Client: The target, an ArnR1-like winged helix-turn-helix domain-containing protein from a Candidatus Woesearchaeota archaeon, has this sequence: MKQRRSREEVIHDMLFAIQQKGGAIKPTHLLYKANLSHDALQRYLEDLIKAGLVAEEKVKGGRKNFVLQESGYHFLEQYKKFKEFSDAFGI

The starting antibody Fv is: VH: EVKLLESGGGLVKPGGSLKLSCTASGIPLRNQDMSWVRQIPEKRLEWVASINGSDNISYPDSVAGRFTISRDNVRNILYLQMSSLRSEDTALYYCARPHYFAYWGQGTLVTVSS VL: DIVMTQAAFSNPVTLGTSASISCRSTKSVENIVGLQRLYWYLQKPGQSPQLLIYQASYRASGVPNRFSSSGSGTDFTLRISRVEAEDVGVYYCAQHQDNVYTFGGGTKLEIK

Where does it sit?

Consultant: It covers helical residues, including Glu70, Tyr73 and Glu77, a strand surface around Glu57 and Val67, and the loop containing Gly22. H: and L: mark the antibody's heavy and light chains, each numbered sequentially; target residues have no prefix. All structures and binding outcomes here are computed estimates, and none has been measured. Each candidate is compared with the reference, the best design so far.

Client: What does H:F101H do in CDR-H3?

Consultant: It is predicted to weaken binding. H:Phe101 lies against Glu57, Val59 and Val67, whereas histidine hydrogen-bonds to Glu70 in a different pose. The more polar ring probably suits the two valines less well.

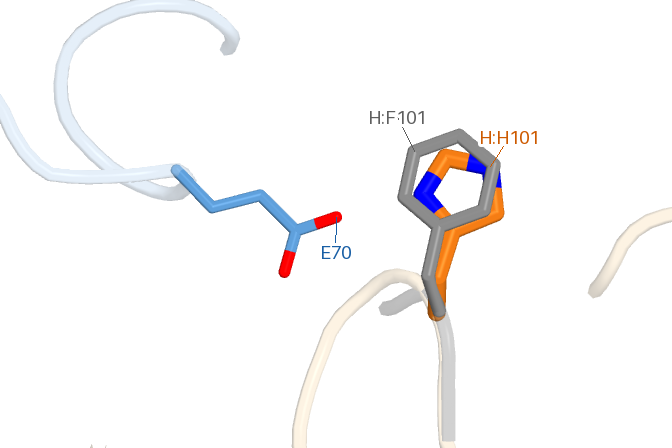
H:F101H near Glu70, with the old binder overlaid on the new pose, the old side chain gray, the new one orange and target residues blue. The close-ups each come from a single predicted structure, whose polar contacts are dashed; a bond that most other predictions lack is treated as absent in the text.

Client: And H:Y103K, in the same loop?

Consultant: This candidate scores below the reference. The tyrosine's hydrogen bond to Glu57 disappears and the pose changes. Lysine could in principle pair with that glutamate, but it finds no lasting partner.

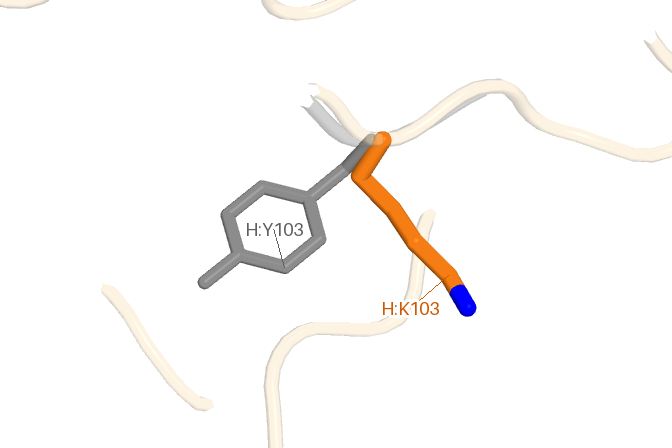
H:Y103K, with the old binder overlaid on the new pose and no target residue near enough to draw.

Client: How does the framework change L:Y54A fare?

Consultant: It is expected to reduce affinity sharply. L:Tyr54 rests on Gly22 and hydrogen-bonds to its backbone, while the alanine variant has no reliably modelled complex. A methyl group may leave too much empty space beside this loop.

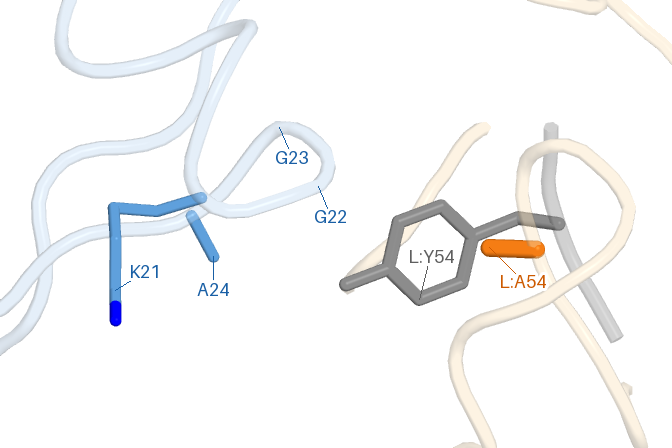
L:Y54A overlaid on the earlier pose, beside Lys21, Gly22, Gly23 and Ala24.

Client: What about H:H99E in CDR-H3?

Consultant: It is predicted to impair binding severely, leaving the antibody's placement uncertain. H:His99 sits against Glu70, so a glutamate here would probably force two negative charges together.

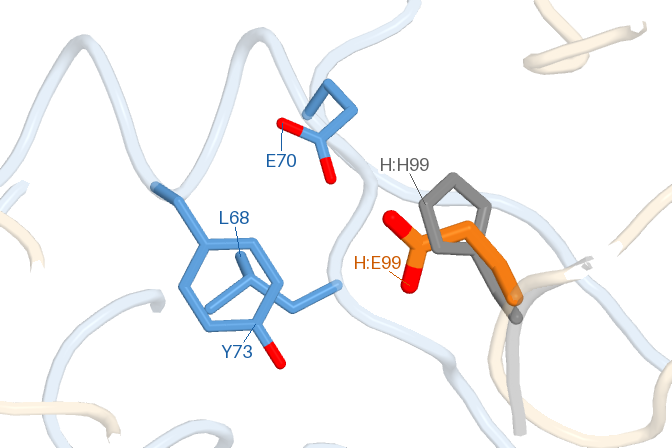
H:H99E overlaid on the earlier pose, near Leu68, Glu70 and Tyr73.

Client: What happens with L:R37D in CDR-L1?

Consultant: It scores far below the reference, and no dependable pose emerges. L:Arg37 forms a salt bridge with Glu70 and leans on Tyr73. Short, acidic aspartate would likely give up both contacts and repel Glu70.

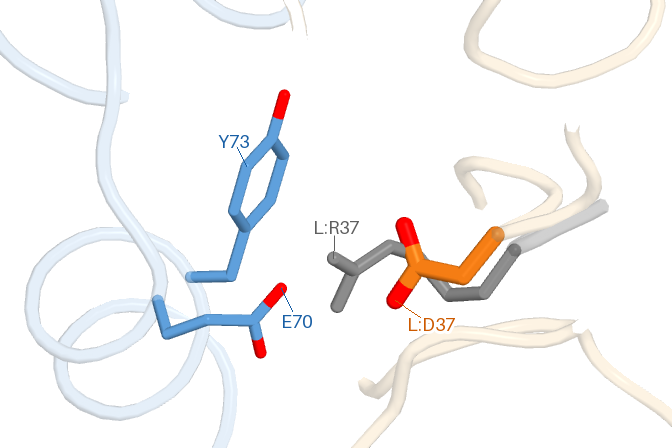
L:R37D overlaid on the earlier pose, beside Glu70 and Tyr73.

Client: How about H:R97Q in CDR-H3?

Consultant: Predicted binding is essentially unchanged, so the reference stays. The arginine's salt bridge to Glu57 goes, and glutamine makes no persistent contact. Also lost are the hydrogen bonds from H:Tyr103 to Glu57 and L:Tyr54 to Gly22, and L:Gln55's packing against Tyr73. The contacts don't explain why this costs so little.

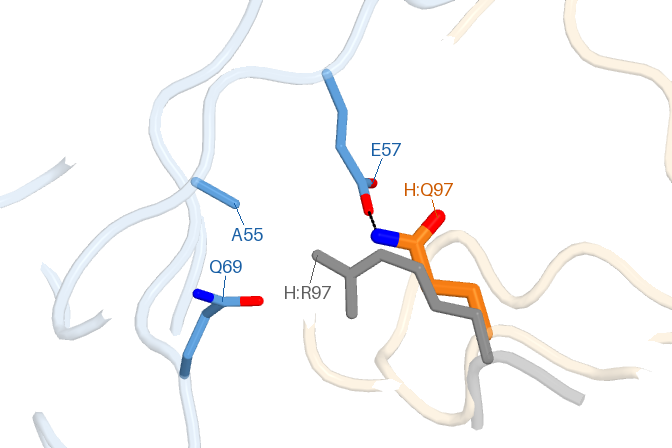
H:R97Q near Ala55, Glu57 and Gln69.

Client: What comes of L:I32P in CDR-L1?

Consultant: It is predicted to weaken binding greatly, with no trustworthy model of the complex. L:Ile32 nestles against Glu77 and Lys81 on the helix. Proline may lose that fit or distort the antibody loop.

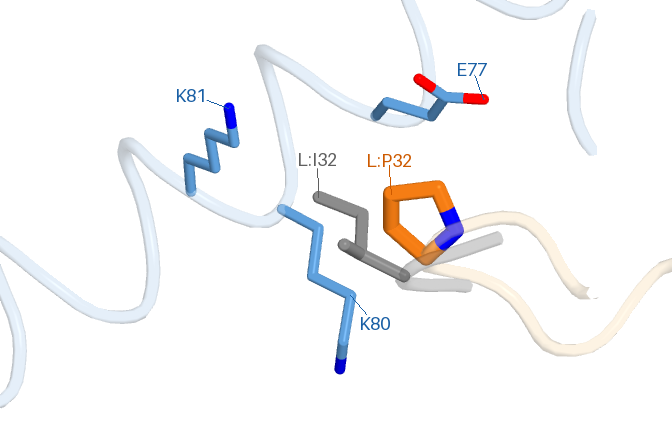
L:I32P overlaid on the earlier pose, near Glu77, Lys80 and Lys81.

Client: And L:I32L?

Consultant: Leucine is also expected to reduce affinity sharply, again without a convincing pose. It matches isoleucine in size and greasiness but branches farther from the backbone, which suggests that shape matters against Glu77 and Lys81.

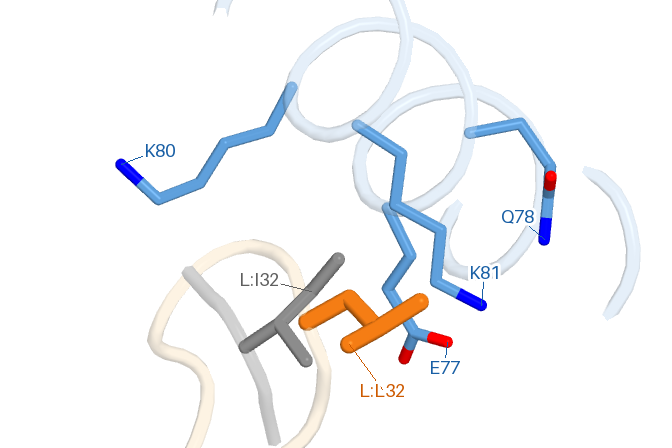
L:I32L overlaid on the earlier pose, near Glu77, Gln78, Lys80 and Lys81.

Client: What does L:D98H do in CDR-L3?

Consultant: It scores far below the reference and cannot be placed with confidence. L:Asp98 lies near the similarly charged Glu77, so removing its charge might seem helpful, and the contacts don't account for the result. Perhaps the aspartate supports its own loop, or histidine is too bulky.

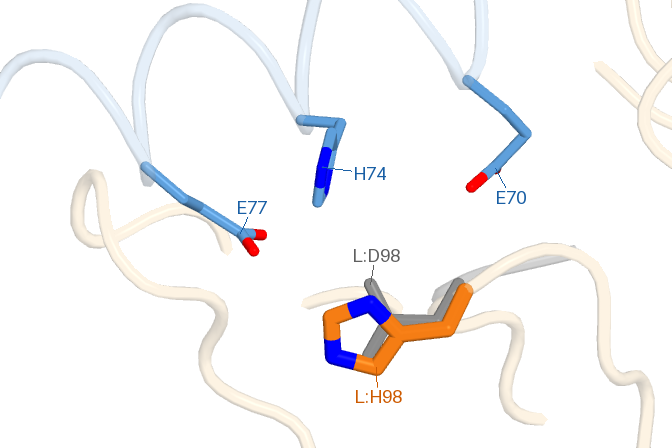
L:D98H overlaid on the earlier pose, near Glu70, His74 and Glu77.

Client: How does L:Y58F in CDR-L2 fare?

Consultant: It is predicted to strengthen binding and becomes the reference. Both rings rest on Gly22, so the hydroxyl appears unnecessary, and phenylalanine may be easier to bury. Elsewhere, H:Asp33's charge no longer sits close to that of Glu70, which could also help.

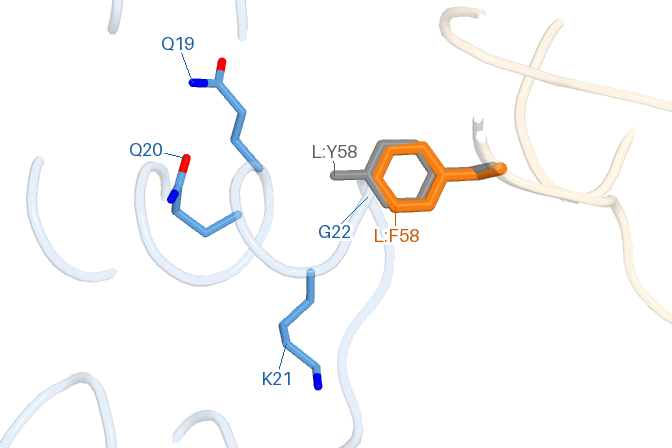
L:Y58F beside Gln19, Gln20, Lys21 and Gly22.

Client: With that carried forward, what about H:R97K?

Consultant: The change is predicted to impair binding. Lysine keeps the positive charge but forms its salt bridge with Glu70 instead of Glu57, in a different pose. Since neutral glutamine is tolerated in the starting design, the rearrangement is a likelier cause than the loss of the Glu57 pairing alone.

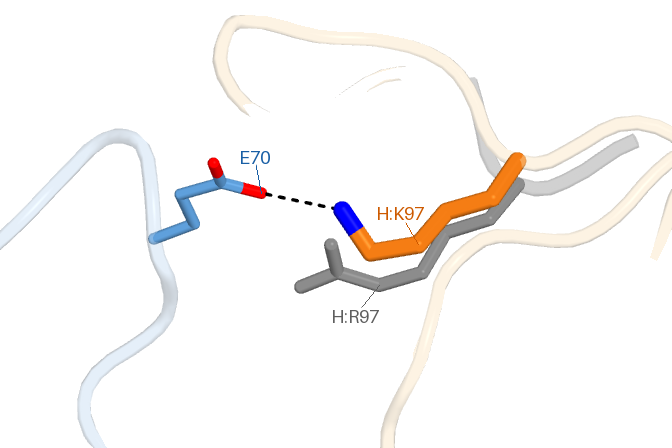
H:R97K near Glu70, with the old binder overlaid on the new pose.

Client: What is the result for L:Y54L?

Consultant: It is expected to enhance affinity, and joins L:Y58F in the reference. By this stage L:Tyr54 rests on Gly22 without its earlier hydrogen bond. Leucine only grazes Gly22, while L:Phe58 gains contact with Lys21. Leucine may fill space that alanine leaves empty yet let the neighboring ring settle closer, though the alanine candidate still has L:Tyr58, which blurs the comparison.

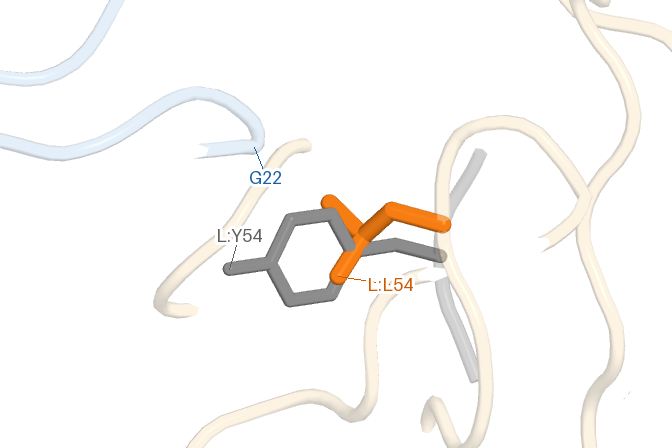
L:Y54L beside Gly22.

Client: And L:N31H in CDR-L1?

Consultant: This candidate scores far below the reference, with no reliable pose. L:Asn31 touches Glu77 and hydrogen-bonds to it. Histidine can donate a hydrogen bond too, but its larger ring probably cannot reproduce that geometry.

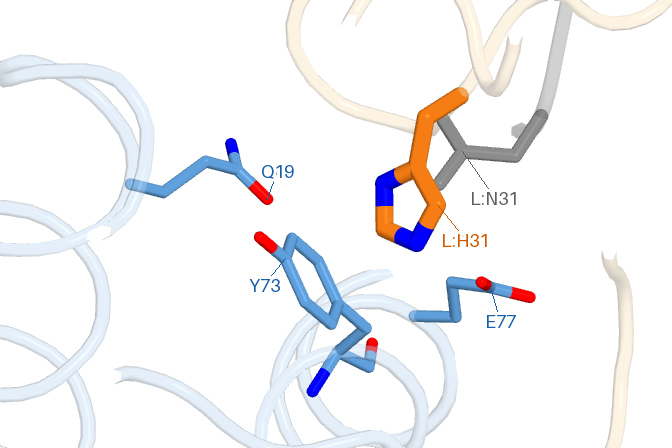
L:N31H overlaid on the earlier pose, near Gln19, Tyr73 and Glu77.

Client: What does H:G53P do in CDR-H2?

Consultant: It is predicted to weaken binding despite adding contacts. Glycine only brushes Ala51, Gly52 and Gln69, whereas proline presses on Gly52. H:Asn31 now meets Ile49, H:His99 reaches Tyr73, and H:Tyr103 hydrogen-bonds to the Lys58 backbone. However, H:Asn31 loses its packing and hydrogen bond at Lys50, and H:Asn52 loses its bond to Ser71. The stiffer loop may pull these polar contacts out of alignment.

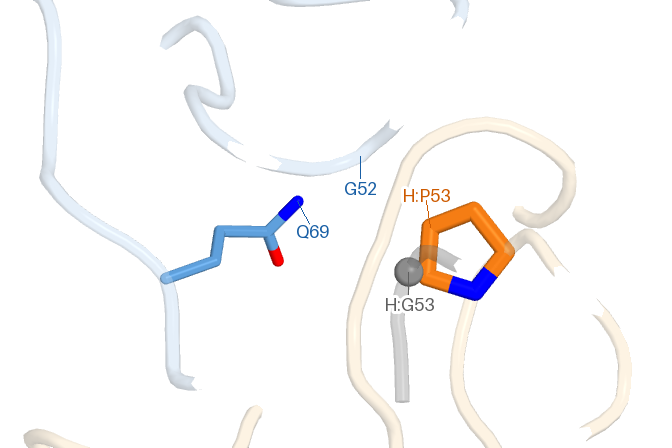
H:G53P near Gly52 and Gln69.

Client: How about L:Q55F in CDR-L2?

Consultant: It is expected to reduce affinity greatly, and the complex becomes uncertain. L:Gln55 lies against Gly22 and hydrogen-bonds to Tyr73. Phenylalanine cannot make that bond and may crowd the space between them.

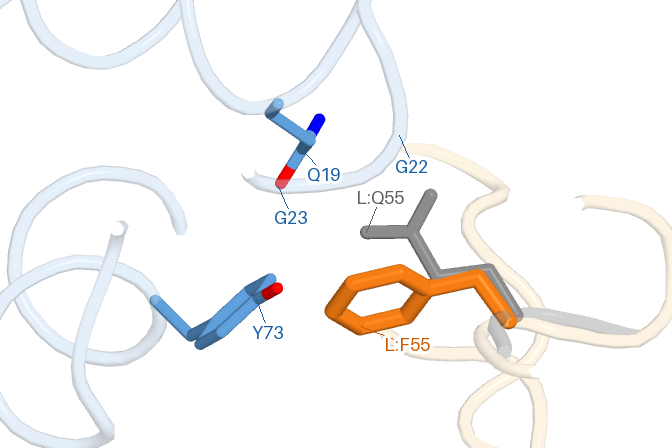
L:Q55F overlaid on the earlier pose, near Gln19, Gly22, Gly23 and Tyr73.

Client: What happens with H:Y103T?

Consultant: It is predicted to impair binding severely. The tyrosine both touches and hydrogen-bonds to Glu57, while threonine holds no stable contact, and H:Asp33 loses its backbone hydrogen bond to Gln69. Taken with the lysine result, this suggests that the position benefits from a ring holding a hydroxyl far out.

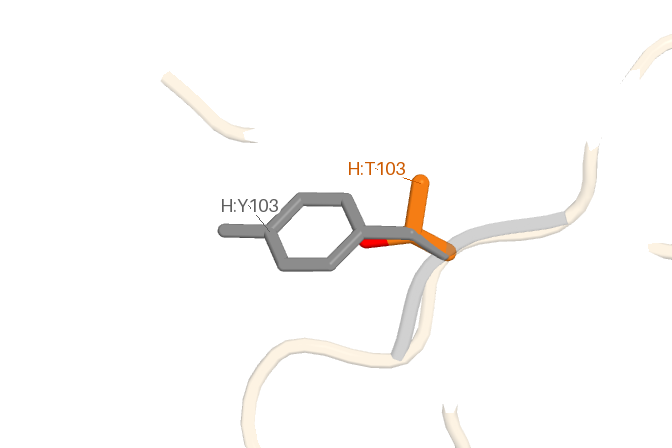
H:Y103T, with the old binder overlaid on the new pose and no target residue near enough to draw.

Client: And H:F101P?

Consultant: It scores far below the reference, without a dependable pose. H:Phe101 now covers Glu57, Val59, Asn65 and Val67. Proline offers much less surface and may bend CDR-H3. Like histidine, it points to a need for a broad nonpolar side chain.

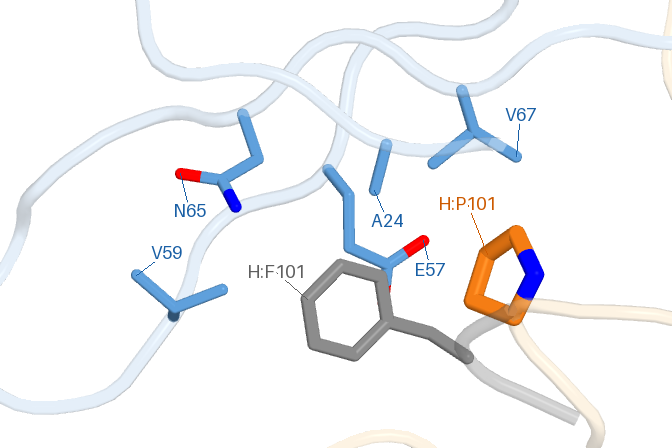
H:F101P overlaid on the earlier pose, near Ala24, Glu57, Val59, Asn65 and Val67.

Client: Which design comes out best overall?

Consultant: The one carrying L:Y54L + L:Y58F. It scores far above the start, and its interface is modelled with confidence. Its sequence is: VH: EVKLLESGGGLVKPGGSLKLSCTASGIPLRNQDMSWVRQIPEKRLEWVASINGSDNISYPDSVAGRFTISRDNVRNILYLQMSSLRSEDTALYYCARPHYFAYWGQGTLVTVSS VL: DIVMTQAAFSNPVTLGTSASISCRSTKSVENIVGLQRLYWYLQKPGQSPQLLILQASFRASGVPNRFSSSGSGTDFTLRISRVEAEDVGVYYCAQHQDNVYTFGGGTKLEIK

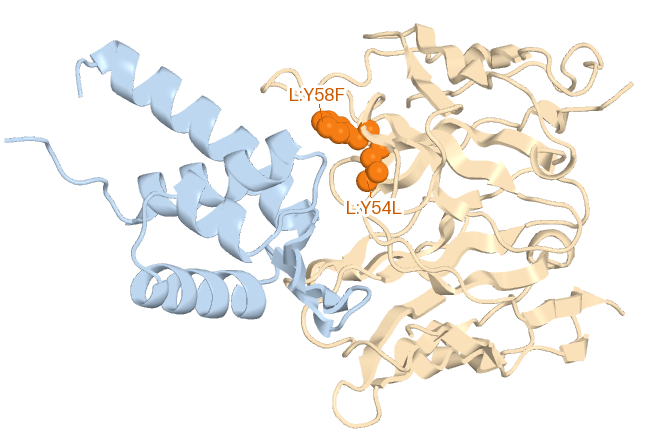
The final complex, with the target pale blue, the binder pale orange and the side chains that differ from the start as orange spheres.

Client: So what does this target want from a binder?

Consultant: The predictions favor nonpolar side chains beside the Lys21 and Gly22 loop, namely L:Phe58 and the medium-sized L:Leu54. On the strands, they favor the broad ring of H:Phe101 over Val59 and Val67, with H:Tyr103 reaching Glu57; the H:Arg97 salt bridge appears less important. Along the helix, they favor positive L:Arg37 and nonacidic H:His99 at Glu70, the amides of L:Gln55 and L:Asn31 at Tyr73 and Glu77, and the particular shape of L:Ile32. H:Gly53 and L:Asp98 are best retained on present evidence.

They disfavor new acids facing Glu70, rings in place of those two amides, shrinking L:54 to alanine, and proline at the three loop positions tried. Even close substitutes, such as leucine for L:Ile32 or lysine for H:Arg97, can be costly in these models.